The target was 6,7-dimethyl-8-ribityllumazine synthase from Methylococcales.

Target sequence: MIKDLIVEKIDLKQPEKLKIAIVQSSYHAELNGNMTEYCKEVFIQNNIPEDHINVYYAAGTWEVALITEALAKTKRFDAIVAFGIIIKGETYHFDLIADEAARALMNTMINYQIPVAFEILAVYHYDQAVERASNNEYNKGIEAGNAILKTLKTLREIA

Starting nanobody, numbered sequentially along the chain: QVQLVESGGGLVQPGGSLRLSCAASGFTSPISIMAWFRQAPGKEREGVSWLLFGNDVKTYVDSVKDRFTISRHNANNTVYLQMNMLKPEDTAIYYCAARDKKLRKKLGREGYYWGQGTQVTVSS

All structures and changes in binding described here were computed, and none was measured.

## Variant 1: positions 52, 101, 104 and 109

Changing Leu52 to Ile, Lys101 to Thr, Arg104 to Asn and Arg109 to Trp improved predicted binding over the starting design. In CDR2, Leu52 had only grazed the target, whereas Ile52 settled against target Val130, Ser134 and Asn135. In CDR3, Asn104 gave up the arginine's salt bridge to target Glu137, but kept contact with Tyr138 and added Asn136. Positions 101 and 109 made no lasting contact before or after.

The binder's Val57 and Thr59 also picked up target Glu30, with Thr59 forming a hydrogen bond. A closer fit may have outweighed the lost salt bridge, though no single change could be credited. All four were carried forward as the current lead.

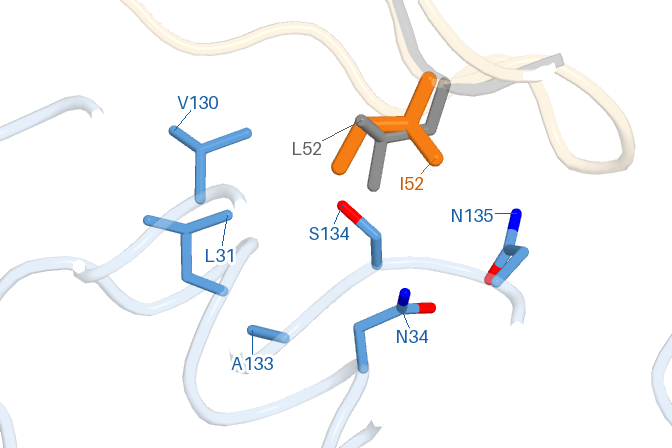
Leu52 to Ile near target Val130, Ser134 and Asn135, with the old side chain in gray, the new one in orange and target residues in blue. These views use one predicted model apiece and draw its polar contacts as dashes; the text follows the consensus of the predictions, so the two can differ.

## Variant 2: positions 33, 58, 99 and 104

Ile33 to Ala, Lys58 to Thr, Arg99 to Gln and Asn104 to Lys likely made a far poorer binder than the current lead. Its placement on the target was too uncertain to read new contacts from. In the lead, Ile33 in CDR1 and Lys58 in CDR2 were peripheral, while Arg99 in CDR3 formed a salt bridge with target Glu131 and Asn104 lay against target Asn136 and Tyr138. Disturbing both CDR3 contacts together was a plausible cause.

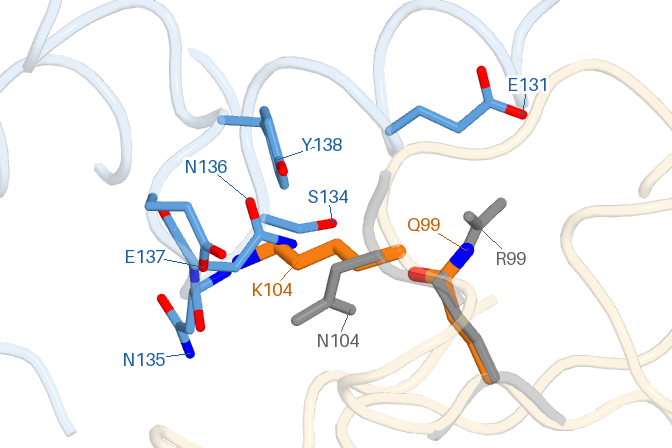
Asn104 to Lys and Arg99 to Gln, overlaid on the earlier design's pose, near target Glu131, Asn136 and Tyr138.

## Variant 3: positions 99 and 103

Introducing Arg99 to Gly and Leu103 to Gly into CDR3 left predicted affinity about the same. The salt bridge to target Glu131 disappeared, and Gly103 brushed target Asn136 and Tyr138, where the leucine had made no stable contact.

The binder shifted. Its Trp109 now lay against target Asp127 and Glu131 and hydrogen bonded to the Asp127 backbone, while its Thr59 lost target Glu30 and its Val61 lost target Tyr126. Gains and losses apparently cancelled, so Arg99 was dispensable in this setting. Neither change was kept.

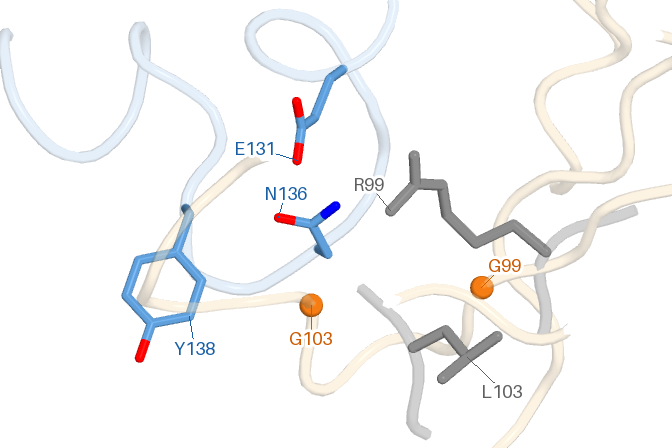
Arg99 to Gly and Leu103 to Gly with target Glu131, Asn136 and Tyr138.

## Variant 4: positions 54 and 99

With Gly54 to Lys and Arg99 to Gln, engagement with the target was predicted to be severely impaired. No reliable binding geometry emerged. Gly54 had sat in CDR2, just within reach of target Met1 and Asn135, between two binder residues that hydrogen bonded to Asn135. Lysine could have crowded that spot or strained a backbone suited to glycine. Gln99 also removed the charge paired with target Glu131, so the cause stayed ambiguous.

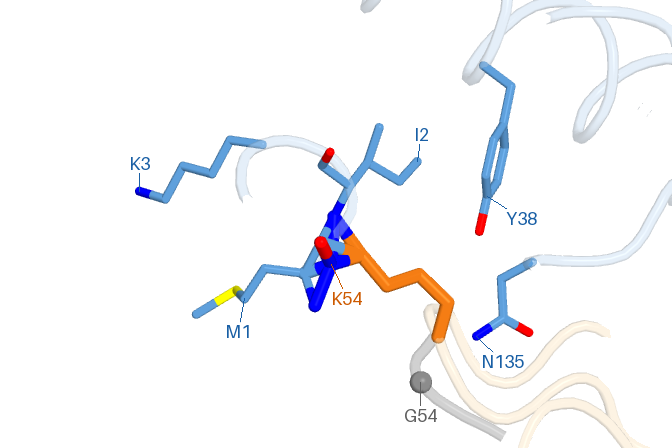
Gly54 to Lys near target Met1, Tyr38 and Asn135.

## Variant 5: positions 52 and 57

My read on Ile52 to Leu and Val57 to Ile was a probable gain in affinity. Ile57, one carbon larger than valine, kept contact with target Glu30 and also reached Asn34. The restored Leu52 went back to skimming the surface around target Val130 and Ser134, and binder Thr59 lost contact with target Leu31.

Since position 52 became looser, the extra reach at 57 was the more natural explanation, although it was not tested alone. Evidently the snug fit of Ile52 was not required. This variant became the current lead.

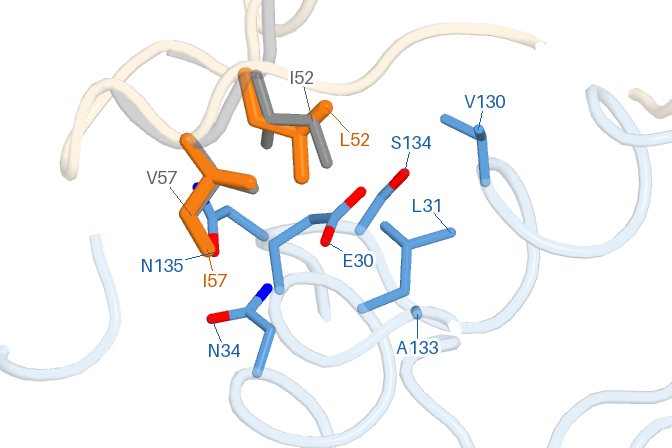
Ile52 to Leu and Val57 to Ile near target Glu30, Asn34, Val130 and Ser134.

## Variant 6: positions 55, 57, 58 and 104

Bearing Asn55 to Arg, Ile57 to Val, Lys58 to Thr and Asn104 to Lys, the binder was predicted to bind less strongly. Asn55 in CDR2 had hydrogen bonded to both Asn34 and Asn135 of the target. The longer arginine rested against target Glu37 instead, and Lys104 lost its hold on target Asn136 and Tyr138. Contacts at 57 and 58 stayed much the same.

The pose moved, bringing binder Ser32 and Ile33 onto target residues 134 to 136, but the binder's Phe53, Val61 and Lys105 lost their contacts. Both asparagine sites seemed to suit short amides better than long cations. The lead stood.

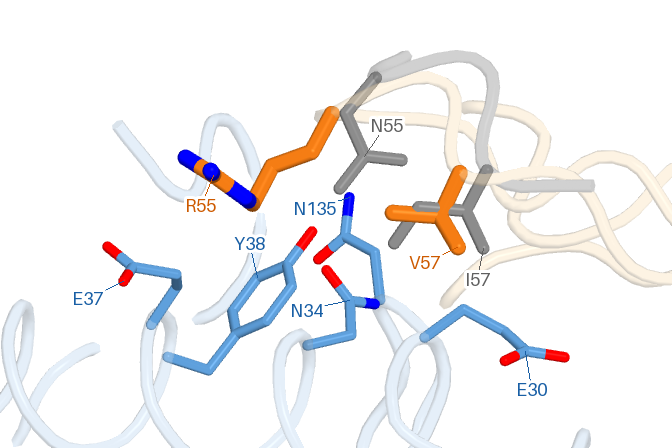
Asn55 to Arg and Ile57 to Val near target Glu30, Asn34, Glu37 and Asn135.

## Variant 7: positions 50, 57, 104 and 108

Trp50 to Tyr, Ile57 to Leu, Asn104 to Val and Gly108 to Ala greatly weakened predicted binding. CDR2 looked intact: Tyr50 covered target Tyr126, Asp127 and Val130 as tryptophan had, adding a hydrogen bond to Asp127, and Leu57 kept the isoleucine's partners. Binder Tyr60 even gained a backbone hydrogen bond to target Tyr126.

The visible losses were in CDR3. Val104 only grazed target Tyr138, Ala108 lacked the glycine's backbone hydrogen bond to target Glu131, and binder Leu107 came off that same glutamate. Even a methyl group at 108 may have disturbed the loop. Nothing was carried forward.

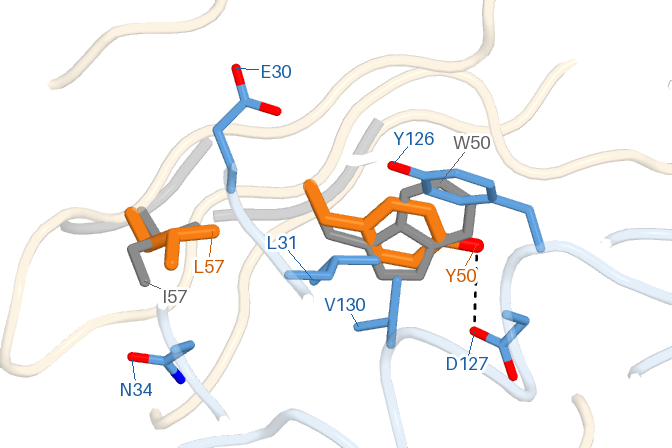
Trp50 to Tyr and Ile57 to Leu near target Glu30, Asn34, Tyr126, Asp127 and Val130.

## Variant 8: positions 58 and 107

Lys58 to Thr and Leu107 to Ser likely gave a better binder than the current lead. The direct contacts did little to explain it. Position 58 remained at the fringe of target Glu30, and Ser107 in CDR3 touched target Glu131 less than leucine had.

Elsewhere, binder Thr59 regained target Leu31, and framework Tyr60 formed a backbone hydrogen bond to target Tyr126. A small polar residue beside the charged glutamate may have let the binder seat more comfortably. Both changes entered the current lead.

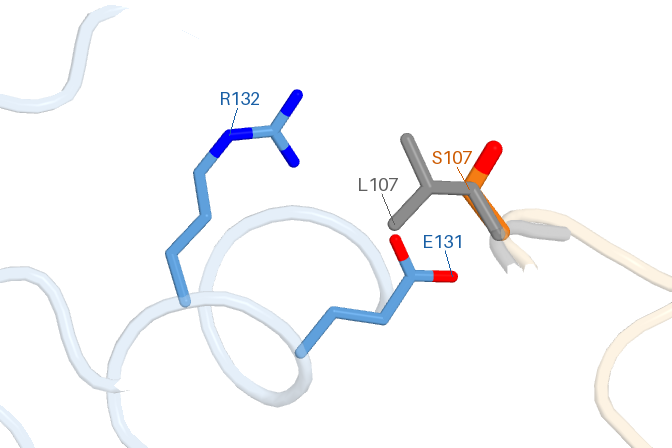
Leu107 to Ser beside target Glu131 and Arg132.

## Variant 9: positions 52, 53, 55 and 99

Introducing Leu52 to Val, Phe53 to Leu, Asn55 to Gly and Arg99 to Gly sharply lowered predicted affinity. The binder could not be placed with confidence. Glycines removed the side chains that had hydrogen bonded to target Asn34 and Asn135 and paired with target Glu131. The changes at 52 and 53 may also have unsettled the backbone hydrogen bond from binder residue 53 to target Asn135. Gly99 had been tolerated in variant 3, which made the CDR2 changes the stronger suspects.

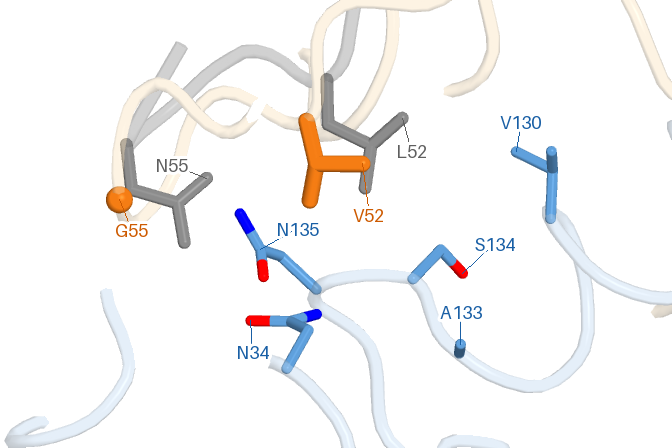
Leu52 to Val and Asn55 to Gly near target Asn34, Val130 and Asn135.

## Variant 10: positions 104 and 107

With Asn104 to Arg and Ser107 to Leu, engagement was expected to be badly impaired. Both changes restored starting residues. In the lead, Asn104 hydrogen bonded to target Asn136 and lay against Tyr138, but Arg104 found no consistent partner and did not recover its original salt bridge. Leu107 made more contact than serine, reaching target Glu131 and Tyr138, yet the hydrogen bond from binder Tyr60 to target Tyr126 vanished. Extra bulk here apparently could not replace well placed polar contacts.

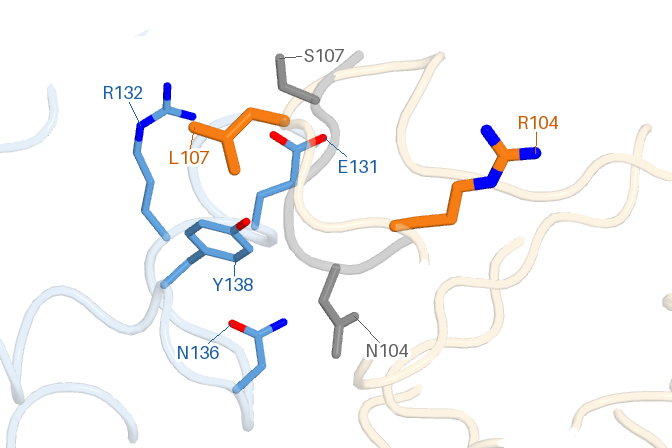
Ser107 to Leu and Asn104 to Arg near target Glu131, Asn136 and Tyr138.

## Variant 11: positions 55 and 104

I read Asn55 to Asp and Asn104 to Gln as a probable large loss in affinity. Asp55 kept the hydrogen bond to target Asn135 but lost the one to Asn34, perhaps because a carboxylate cannot donate as an amide does. Gln104, longer by one methylene, still touched target Asn136 but moved its hydrogen bond to Glu137 and left Tyr138.

Binder Arg99 gained a salt bridge to target Asp127, while binder Tyr60 lost its bond to target Tyr126. Changes this conservative suggested that at least one of the two sites demanded precise chemistry.

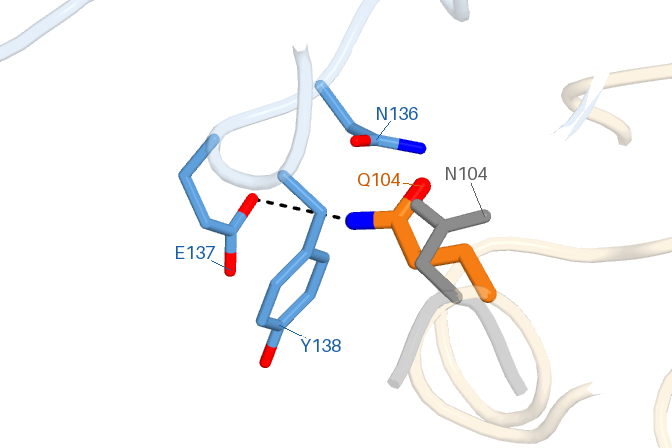
Asn104 to Gln beside target Asn136, Glu137 and Tyr138.

## Variant 12: positions 52 and 53

Carrying Leu52 to Asn and Phe53 to Ser, the binder was predicted to bind far less strongly. No dependable pose was found. Leu52 had made only light contacts around target Val130 and Ser134, and Phe53 had bonded to target Asn135 through its backbone. In principle serine could make that bond too, so the two hydrophobic side chains may have mattered mostly for holding CDR2 in shape.

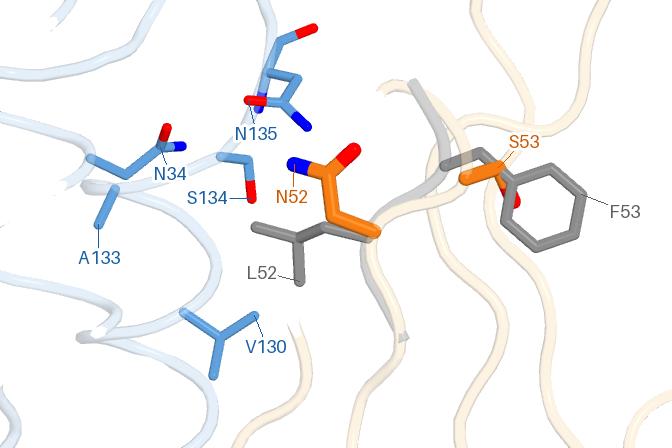
Leu52 to Asn and Phe53 to Ser, overlaid on the earlier design's pose, near target Val130, Ser134 and Asn135.

## Variant 13: positions 33, 57, 99 and 109

Ile33 to Leu, Ile57 to Val, Arg99 to Gln and Trp109 to Arg weakened predicted binding. Leu33 stayed peripheral, and the shorter Val57 kept target Glu30 but lost Asn34. Gln99 no longer engaged target Glu131, and the backbone hydrogen bond from binder Gly108 to that glutamate went too. Arg109 formed a salt bridge with target Asp127 where tryptophan had no regular partner, but this apparently did not cover the losses. The lead was retained.

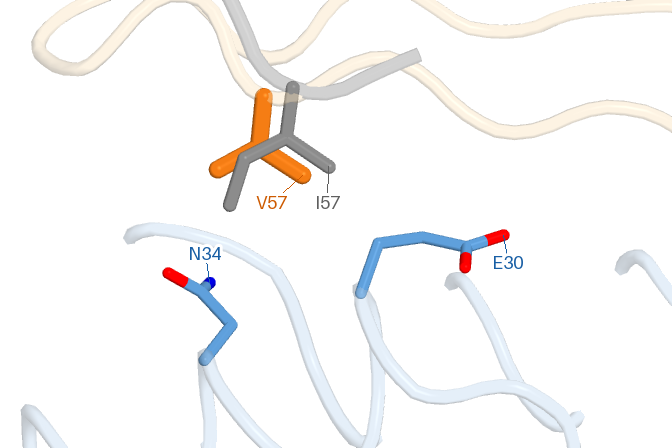
Ile57 to Val beside target Glu30 and Asn34.

## Variant 14: positions 52 and 108

Leu52 to Thr and Gly108 to Ser likely produced a much poorer binder than the current lead. Its position on the target was unresolved, leaving only the old contacts to reason from. Threonine put a smaller, polar group near target Val130, and serine added a side chain where the glycine backbone had bonded to target Glu131. Either could have been responsible, and the latter echoed Ala108 in variant 7.

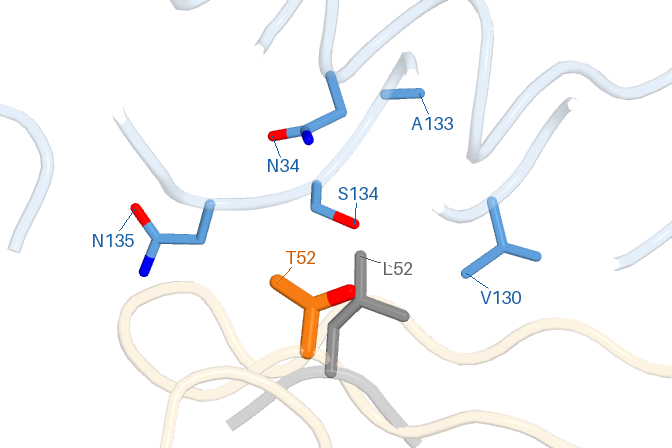
Leu52 to Thr near target Val130, Ala133, Ser134 and Asn135.

## Variant 15: positions 55 and 99

Introducing Asn55 to Tyr and Arg99 to Lys lowered predicted affinity substantially. Lys99 preserved the salt bridge to target Glu131. Tyr55, however, exchanged both of the asparagine's hydrogen bonds for contact with target Ile2, Glu37 and Tyr38.

As with Arg55 in variant 6, the pose shifted and binder Ser32 and Ile33 moved onto target residues 134 to 136. Binder Phe53 lost target Asn135, and binder Thr59 lost target Glu30. The repeat suggested that bulk at 55 pushed CDR2 out of register.

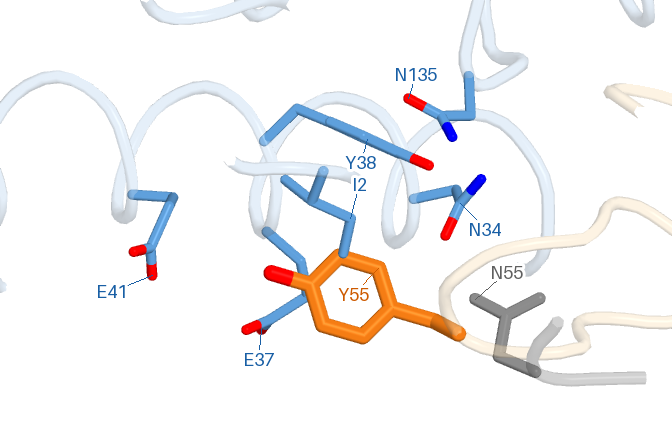
Asn55 to Tyr near target Ile2, Asn34, Glu37, Tyr38 and Asn135.

## What the predictions favored

The best design overall was variant 8, with a confidently modelled interface and far better predicted binding than the start. Its net changes were Val57 to Ile, Lys58 to Thr, Lys101 to Thr, Arg104 to Asn, Leu107 to Ser and Arg109 to Trp.

Final sequence: QVQLVESGGGLVQPGGSLRLSCAASGFTSPISIMAWFRQAPGKEREGVSWLLFGNDITTYVDSVKDRFTISRHNANNTVYLQMNMLKPEDTAIYYCAARDTKLNKKSGWEGYYWGQGTQVTVSS

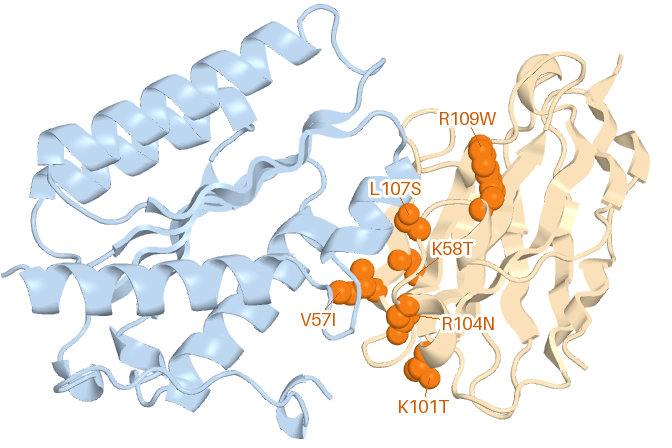
The whole final complex, with the target in pale blue, the binder in pale orange and side chains that differ from the start as orange spheres.

Across CDR2 and the adjoining framework, the predictions favored an aromatic Trp50 over target Tyr126, Asp127 and Val130, with Ile57 reaching target Glu30 and Asn34. Binder Thr59 hydrogen bonded to target Glu30 and Tyr126, and binder Tyr60 and Val61 also held Tyr126, while binder Asp62 bonded to target Tyr27. Position 55 did best with a short neutral amide bridging target Asn34 and Asn135, supported by Leu or Ile at 52 and Phe at 53.

In CDR3, they favored Asn104 against target Asn136 and Tyr138, with binder Lys105 also on Tyr138. Target Glu131 was best met by the backbone of Gly108, a small polar residue at 107 and Arg99, although one shifted pose managed without that arginine.

Since changes always came in groups, individual preferences remained inferences. The predictions argued against replacing binder Asn55 or Asn104, putting small or polar residues at 52 and 53, adding a side chain at 54 or 108, and trading established hydrogen bonds for bulk or a new salt bridge.